# Substitutions in a minibinder against a DUF559 domain-containing protein

The starting design was an 86-residue minibinder that laid its first and third helices against its target, a DUF559 domain-containing protein.

Target sequence, possibly a single domain: MRHLGSLAPKTEKKTKPKTKEEIRKAYIKLHARIQRNLLGLPKFEAEVRFHPKRMWRMDYAWPDLKIALEVHGGHHANGRHNRGVGFAKDREKMNEAQLLGWLVIEVTSDNIPQMREWIERAMEHRTRTSGDEQ

Starting design: QKLSEAELADELFQMFRNMFIIALAYNKDDGGSPEFEAFLLRYFKQLAKDPPKVDVDEFFDRMEKFMLEMFDFFDKKKDKKDKDSQ

Predicted starting complex, target first:
Amino acid sequence: MRHLGSLAPKTEKKTKPKTKEEIRKAYIKLHARIQRNLLGLPKFEAEVRFHPKRMWRMDYAWPDLKIALEVHGGHHANGRHNRGVGFAKDREKMNEAQLLGWLVIEVTSDNIPQMREWIERAMEHRTRTSGDEQ
Amino acid sequence: QKLSEAELADELFQMFRNMFIIALAYNKDDGGSPEFEAFLLRYFKQLAKDPPKVDVDEFFDRMEKFMLEMFDFFDKKKDKKDKDSQ
């Protein structure tokens, strides 16, 4: 088989399900990369509650400004978010956050390079509209 | 103004705290078990013998390694629970 040369060898990355270790490592690296890209911005908090009745949490937030950062991907093995029910629940969470006055920035690994600029624009917007006296 | 070394260390500490909180949430664990406390004590003893410099690259490298060890701790606990339930 391999000596024929006409059959492409299997790619080294052909396995479809990732191991638990690979998923967890990717998750850690994703969040570390996000936090590294937030260095120098005002202090933020992780796993922030925002709803008076539901147990939802934002991945990261600047609560005084009501700005949240939601990170998508890297946790496919852990939650219901990998299923259609999880997708619908996420839309409910986002709608309720917006109705409570939160500005939610959502990122994946692919758009982390734009993340800081989006957050800075959100902060500039909040500073112009909120004023210091709030 | 440019961050002083103390200000940078404080910022890096807050980022470590955030990663710790995220790791607990990911594993659906409150961190209150005696086994986890022993794990933390071993880590902090090791850290005291070789304290990190105030350096962004070293901080994130050491933080990522710690988080992997933390996930390994919780994963071994979770794997045992899954086996027992199956």
């Amino acid at each position: 088989m391999r000596h024929l040369g006409s059959l492409a060898p299997k790619t080294e990355k052909k396995t479809k399900p990732k191991t638990k270790e690979e998923i967890r490592k990717a998750y850690i690296k994703l969040h570390a990369r996000i936090q590294r890209n937030l260095l120098g911005l005002p202090k933020f908090e992780a796993e922030v509650r925002f709803h008076p009745k539901r147990m939802w949490r934002m991945d990261y937030a600047w609560p005084d400004l009501k700005i949240a950062l939601e990170v998508h991907g890297g946790h496919h093995a852990n939650g219901r978010h990998n299923r259609g029910v999880g997708f619908a629940k996420d839309r409910e969470k986002m709608n309720e956050a917006q109705l409570l006055g939160w500005l939610v920035i959502e990122v994946t690994s692919d758009n982390i390079p734009q993340m800081r600029e989006w957050i800075e624009r959100a902060m500039e917007h909040r500073t112009r509209t909120s004023g210091d006296e709030q | 103004q440019k961050l002083s070394e103390a200000e940078l260390a404080d910022e890096l500490f807050q980022m470590f705290r955030n990663m710790f909180i995220i790791a607990l949430a990911y594993n659906k664990d409150d961190g209150g078990s005696p086994e986890f406390e022993a794990f933390l004590l071993r880590y902090f003893k090791q850290l005291a013998k070789d304290p990190p410099k105030v350096d962004v690259d070293e901080f994130f490298d050491r933080m990522e390694k710690f988080m992997l060890e933390m996930f390994d701790f919780f994963d071994k606990k979770k794997d045992k629970k899954d086996k027992d339930s199956q």

Binder helix 3 followed the target helix spanning K20 to R36, combining hydrophobic packing with salt bridges to lysines and arginines. Binder helix 1 touched both that helix and the target loop from L39 to E47.

All structures and effects on binding described here were computed, not measured. Each step made substitutions in the reference, the best design up to that point, and was compared with it.

## Step 1: F60Y/L68P

In binder helix 3, F60 lay against target A32, Q35 and R36, and L68 against target K25 and I28. Once F60Y/L68P was made, the predicted interaction was severely undermined. The tyrosine lost target Q35, and the proline made no lasting contact. Proline probably distorted the helix, though the tyrosine may also have contributed.

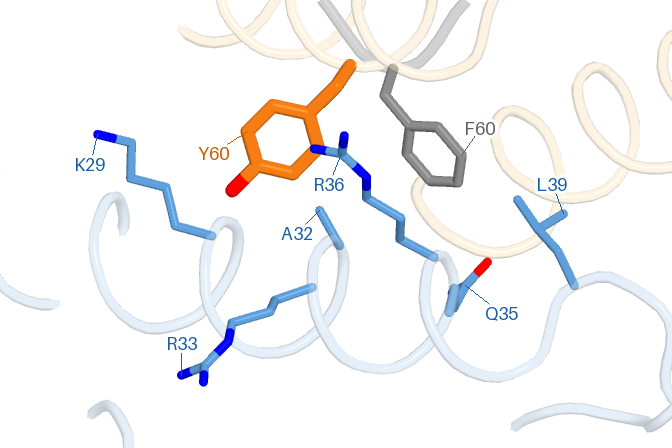
F60Y near target A32, Q35 and R36, with the old side chain gray, the new one orange and target residues blue. These views use one predicted model apiece and draw its polar contacts as dashes; some don't hold up in repeat predictions, and the text doesn't count them.

## Step 2: M63A/L68S

Binder M63 touched target A32, while L68 covered target K25 and I28. The M63A/L68S variant, modelled in the complex, seemed no different as a binder. The alanine lost contact and the serine only grazed target R24 and I28, suggesting that neither large side chain was essential.

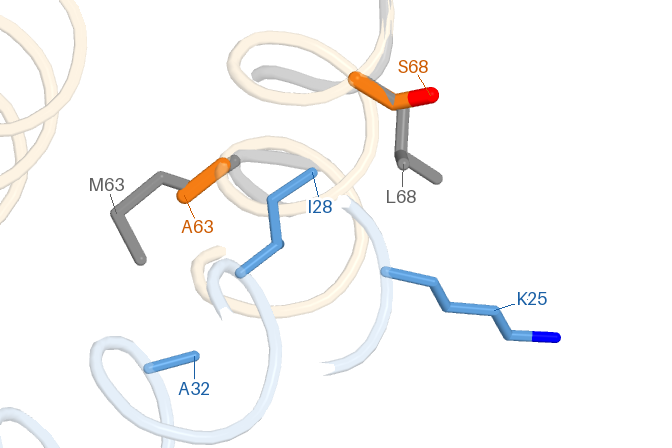
M63A and L68S beside target K25, I28 and A32.

## Step 3: E11H/F71Y

E11 in binder helix 1 hydrogen-bonded to the backbone of target G40; F71 in helix 3 rested on target R24, Y27 and I28. Computed binding for E11H/F71Y was essentially unaltered. The histidine skimmed the loop, and the tyrosine kept target R24 and I28. New contacts from binder N18 to target Q35 and E45 may have offset the losses.

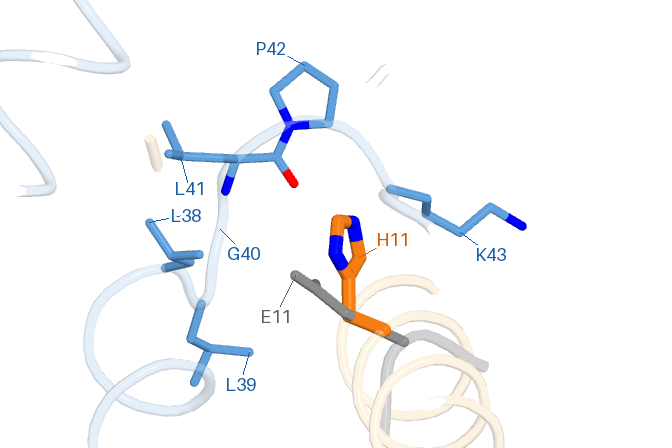
E11H beside target L39, G40, L41 and K43.

## Step 4: I22A/F60Y

I22 in binder helix 1 sat among target Y27, H31, A46 and Y60; binder F60 met target A32, Q35 and R36. With I22A/F60Y in place, the modelled interaction was greatly weakened. The alanine made only a backbone hydrogen bond to target Y27, and the tyrosine again lost target Q35. An emptied pocket was a plausible cause, but neither substitution was tested alone.

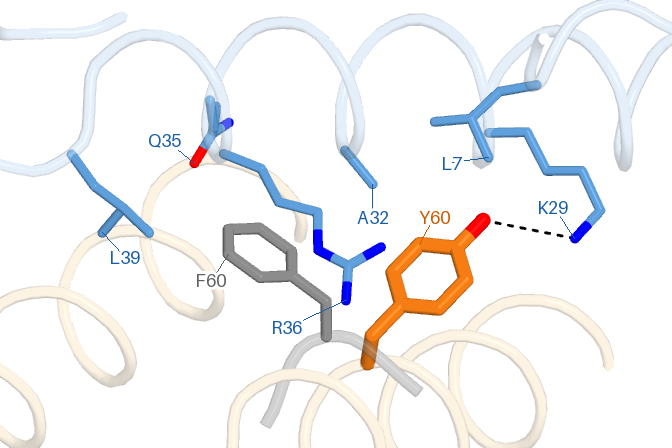
F60Y facing target A32, Q35, R36 and L39.

## Step 5: Y26L/D72Y

Y26 in binder helix 1 leaned on target R24 and Y27, and D72 in helix 3 formed a salt bridge with that arginine. In the model, Y26L/D72Y appeared to be a much weaker binder. The leucine kept only target Y27, the new tyrosine found no stable partner, and binder K78 lay near target R24. Trading the arginine's two partners for a like charge probably hurt.

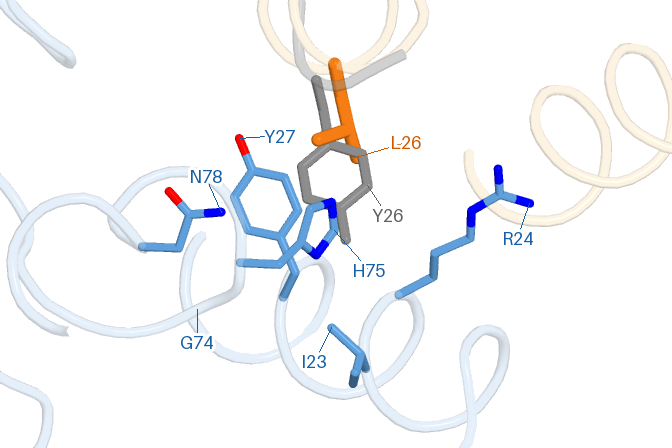
Y26L near target R24, Y27 and H75.

## Step 6: F71W/D75E

Binder F71 contacted target R24, Y27 and I28, while D75, a turn along, paired with target K20 and R24. Computed binding for F71W/D75E was far weaker. The tryptophan kept the same neighbours, but the glutamate lost both salt bridges. Either the longer acid or the bulkier ring may have spoiled their geometry.

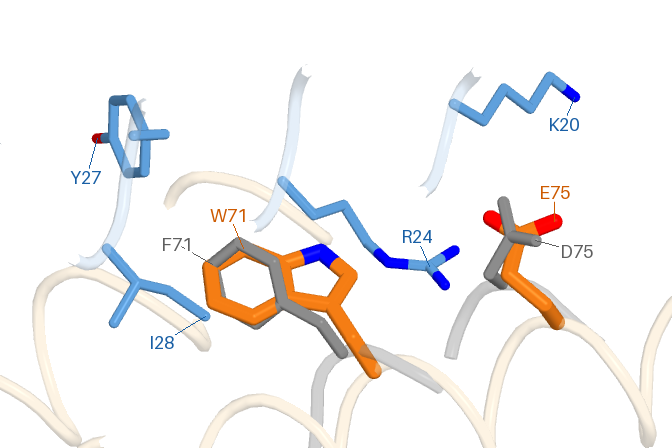
F71W and D75E with target K20, R24, Y27 and I28.

## Step 7: Q14N/I22L

In binder helix 1, Q14 only brushed target K43, and I22 nestled among target Y27, H31, A46 and Y60. Once Q14N/I22L was made, the predicted interaction was strengthened, and this variant replaced the starting design as the reference.

The asparagine lay against target K43 and hydrogen-bonded to the backbone of target F44. The leucine exchanged target Y27 for E47, and binder M15 and N18 gained hydrogen bonds to target Q35. The shorter amide and differently branched hydrophobic side chain may together have seated helix 1 more snugly against the loop.

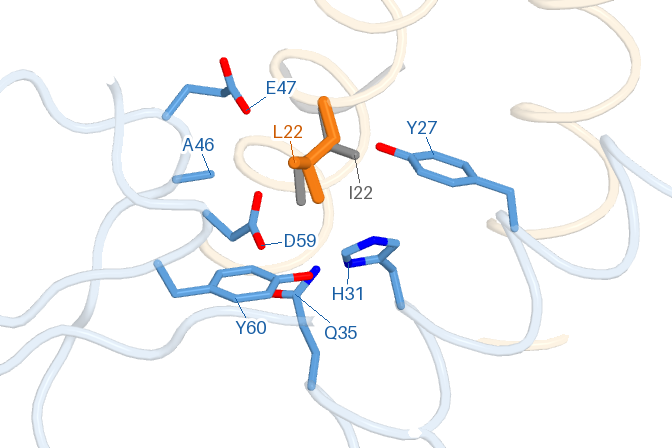
I22L among target Y27, H31, A46, E47 and Y60.

## Step 8: I21V/F60W

I21 in binder helix 1 touched target E47, and F60 now met target A32 and R36. The modelled I21V/F60W variant seemed a stronger binder and became the reference, carrying Q14N/I22L with it.

The valine kept target E47, while the tryptophan spanned target A32, Q35 and R36. Binder L3 also reached target L39, and binder V56 reached target R36, although a few other contacts lapsed. The broader ring plausibly covered the surface around the small alanine better, but the valine's share was not separated.

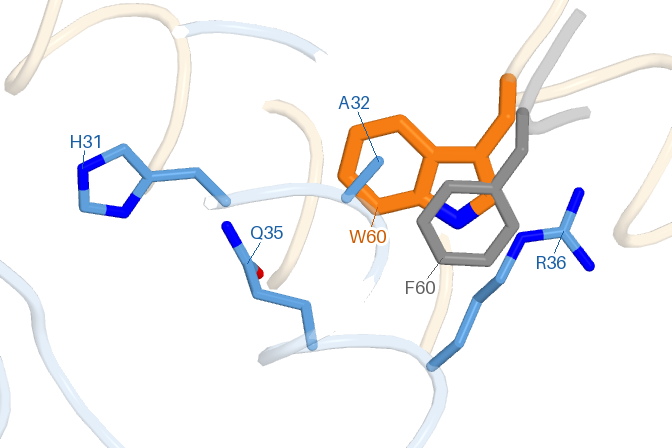
F60W beside target H31, A32, Q35 and R36.

## Step 9: E11Q/N18Q

Binder E11 now rested on target L39; N18 hydrogen-bonded to target Q35 and the backbone of target F44 and A46. Computed binding for E11Q/N18Q was about the same. Binder Q18 kept only the bond to target A46, while Q11 bonded to the backbone of target G40 and L41, perhaps in compensation.

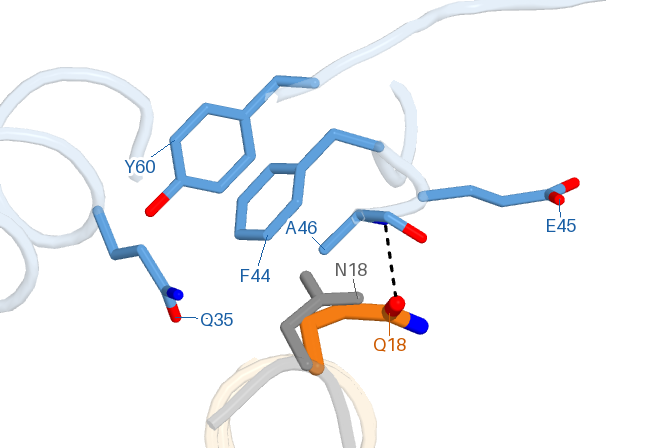
N18Q near target Q35, F44, E45 and A46.

## Step 10: L22S/W60F

Binder L22 filled the space between target H31, A46, E47 and Y60, and W60 covered target A32, Q35 and R36. After L22S/W60F, the predicted interaction was badly undermined. The phenylalanine kept the tryptophan's partners, but the serine offered only a backbone hydrogen bond to target Y27. Lost hydrophobic filling probably mattered, possibly compounded by the smaller ring.

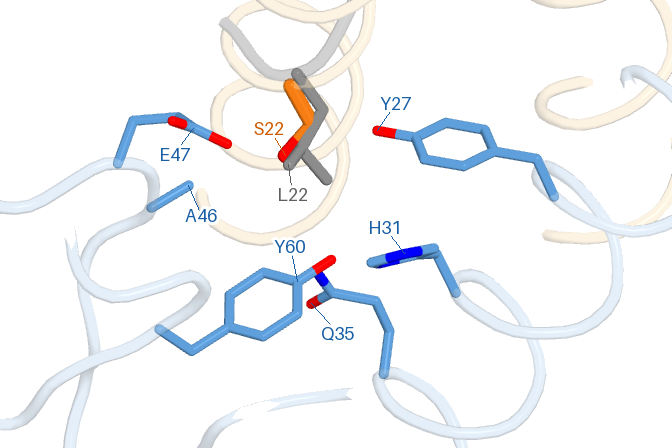
L22S among target Y27, H31, A46, E47 and Y60.

## Step 11: E11Q/M15N

Binder E11 and M15, a turn apart, both touched target L39, and the methionine also met target Q35. Modelled with the target, E11Q/M15N seemed to bind much like the reference. The glutamine again bonded to the loop backbone, and the asparagine took over binder N18's hydrogen bond to target Q35. Polar contacts apparently made up for lost packing.

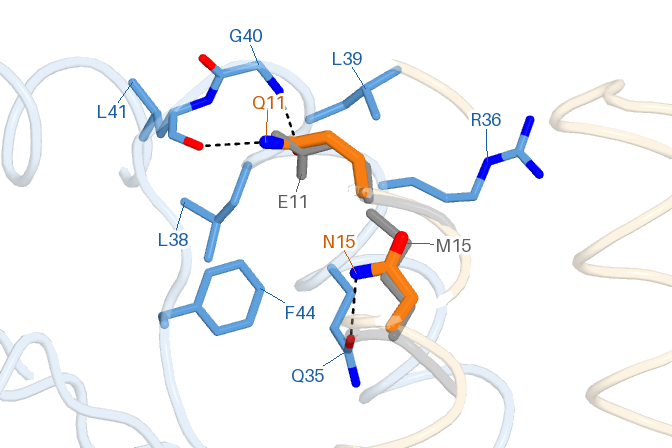
E11Q and M15N with target Q35, L39, G40 and L41.

## Step 12: M15N/W60F

Binder M15 lay on target Q35 and L39, and W60 on target A32, Q35 and R36. Computed binding for M15N/W60F was weaker. The asparagine touched target Q35 without a hydrogen bond, and the phenylalanine kept the same neighbours. Target L39 lost contact with binder positions 3, 11 and 15, which, along with the smaller ring, may explain the decline.

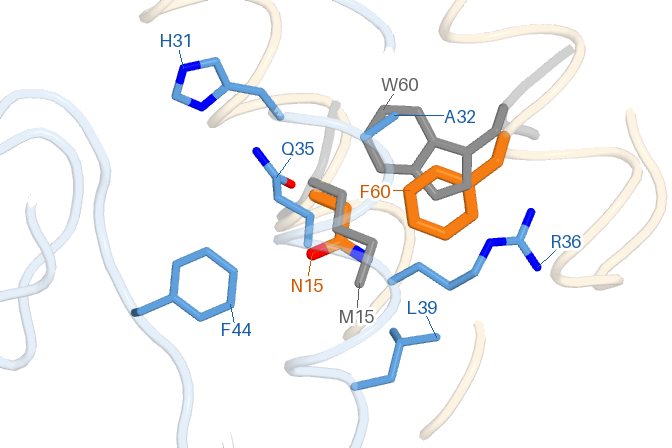
M15N and W60F near target A32, Q35, R36 and L39.

## Step 13: M15Y/F71Y

Binder M15 contacted target Q35 and L39, and F71 contacted target R24, Y27 and I28. Once M15Y/F71Y was made, the modelled interaction was weakened. Both tyrosines retained these partners, and binder Y15 added target F44, so the contacts did not explain the result.

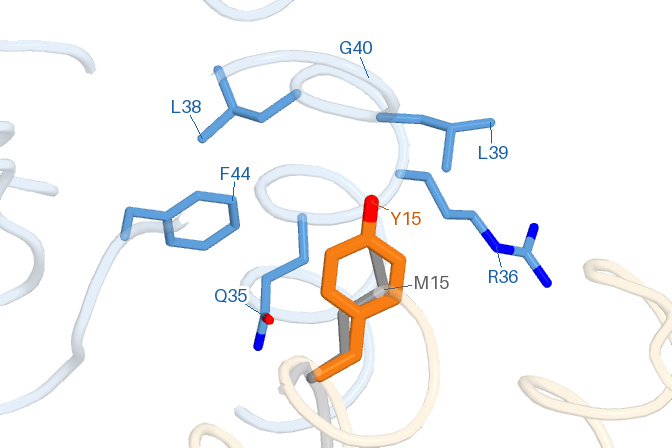
M15Y beside target Q35, L39 and F44.

## Step 14: L22S/D61E

Binder L22 occupied the pocket of target H31, A46, E47 and Y60, whereas D61 in helix 3 had no regular partner. The modelled L22S/D61E variant seemed a far weaker binder. The serine again made just a backbone bond to target Y27, and the glutamate stayed off the interface. With binder W60 retained this time, losing the leucine was the likely cause.

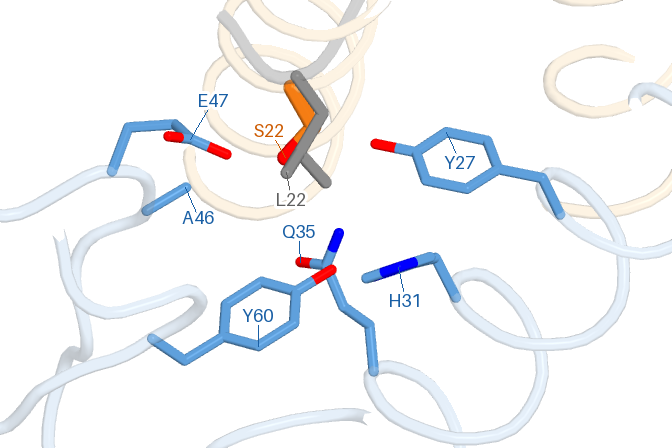
L22S facing target Y27, H31, A46 and Y60.

## Step 15: M15N/L68A

Binder M15 met target Q35 and L39, and L68 met target K25 and I28. Computed binding for M15N/L68A was practically unchanged. The asparagine hydrogen-bonded to target Q35, and the alanine scarcely reached target I28. As in step 2, binder L68 appeared dispensable.

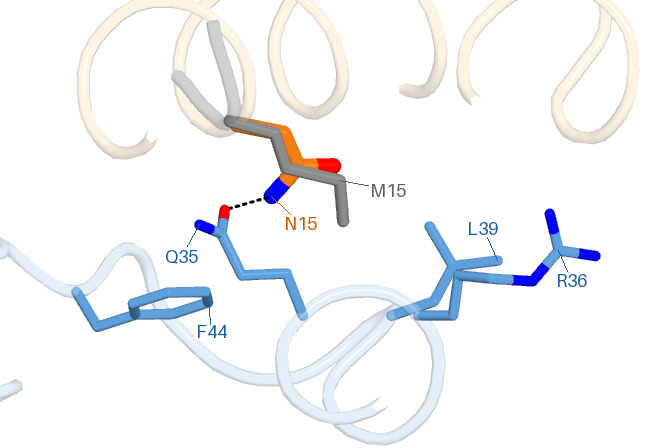
M15N near target Q35, R36, L39 and F44.

## Step 16: Y26F/L68A

Binder Y26 now lay against target Y27 and H75, and L68 against target K25 and I28. With Y26F/L68A made, the predicted interaction was undermined. The phenylalanine touched target R24 and Y27 but not H75, and the alanine grazed target I28. Since L68A had been tolerated in step 15, the missing hydroxyl was the likelier cause.

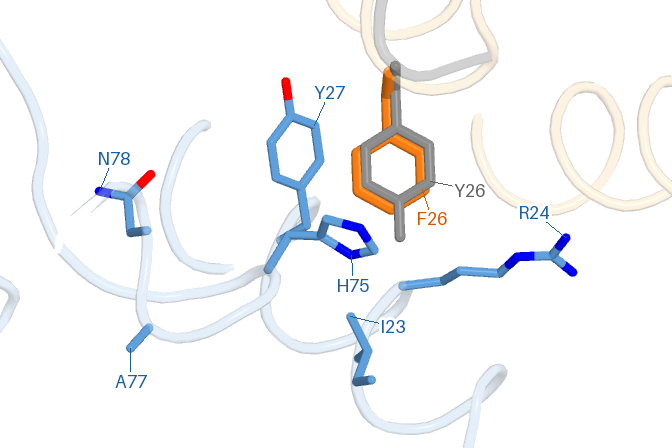
Y26F beside target R24, Y27 and H75.

## Step 17: M19F/F71H

M19 in binder helix 1 pressed on target I28 and H31, and F71 on target R24, Y27 and I28. When modelled, M19F/F71H seemed a much weaker binder. It could not be placed reliably on the target, so its contacts were unknown. A rigid ring and a polar one may have disrupted the hydrophobic packing around target I28.

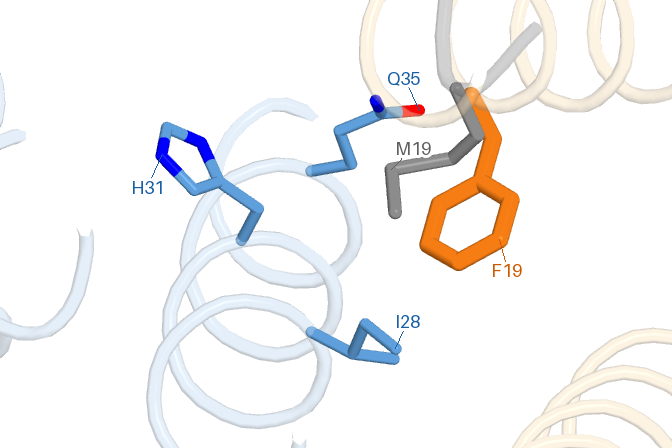
M19F with target I28, H31 and Q35.

## Step 18: E11M/Y26R

Binder E11 touched target L39, and Y26 touched target Y27 and H75. Computed binding for E11M/Y26R was weaker. The methionine kept target L39, while the arginine held only target Y27. Position 11 had accepted other changes, so replacing the tyrosine with a positive charge beside a basic helix was the more probable reason.

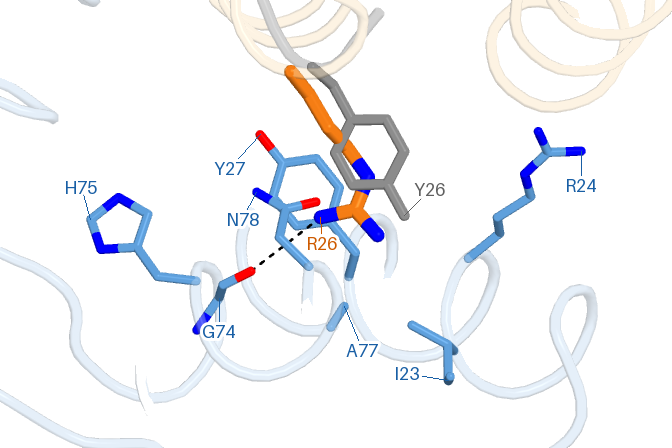
Y26R near target R24, Y27 and H75.

## Q14N/I21V/I22L/F60W and what the target favors

The best design combined steps 7 and 8. It had a confidently modelled interface and was predicted to bind far better than the start.

Final design: QKLSEAELADELFNMFRNMFVLALAYNKDDGGSPEFEAFLLRYFKQLAKDPPKVDVDEFWDRMEKFMLEMFDFFDKKKDKKDKDSQ

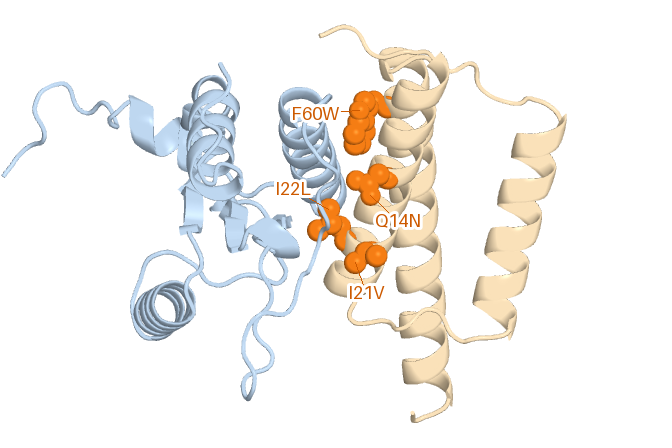
The final complex, with the target pale blue, the binder pale orange and the side chains of Q14N/I21V/I22L/F60W as orange spheres.

Because substitutions came in pairs, preferences at single positions are inferences. The predictions favored a hydrophobic center: leucine at binder position 22 between target H31, A46 and Y60, tryptophan at 60 over target A32, methionine at 19 and phenylalanine at 71 around target I28, and tyrosine at 26 against target Y27. Around it they favored short polar side chains, with asparagine at 14 bonding to the loop backbone and aspartate at 75 pairing with target K20 and R24.

Binder positions 11, 18, 63 and 68 allowed more freedom, and asparagine at 15 was tolerated in some pairings. The predictions argued most clearly against small residues at 22 and against replacing Y26. They also disfavored variants carrying proline in helix 3, tyrosine at 15 or 60, F71W/D75E or M19F/F71H.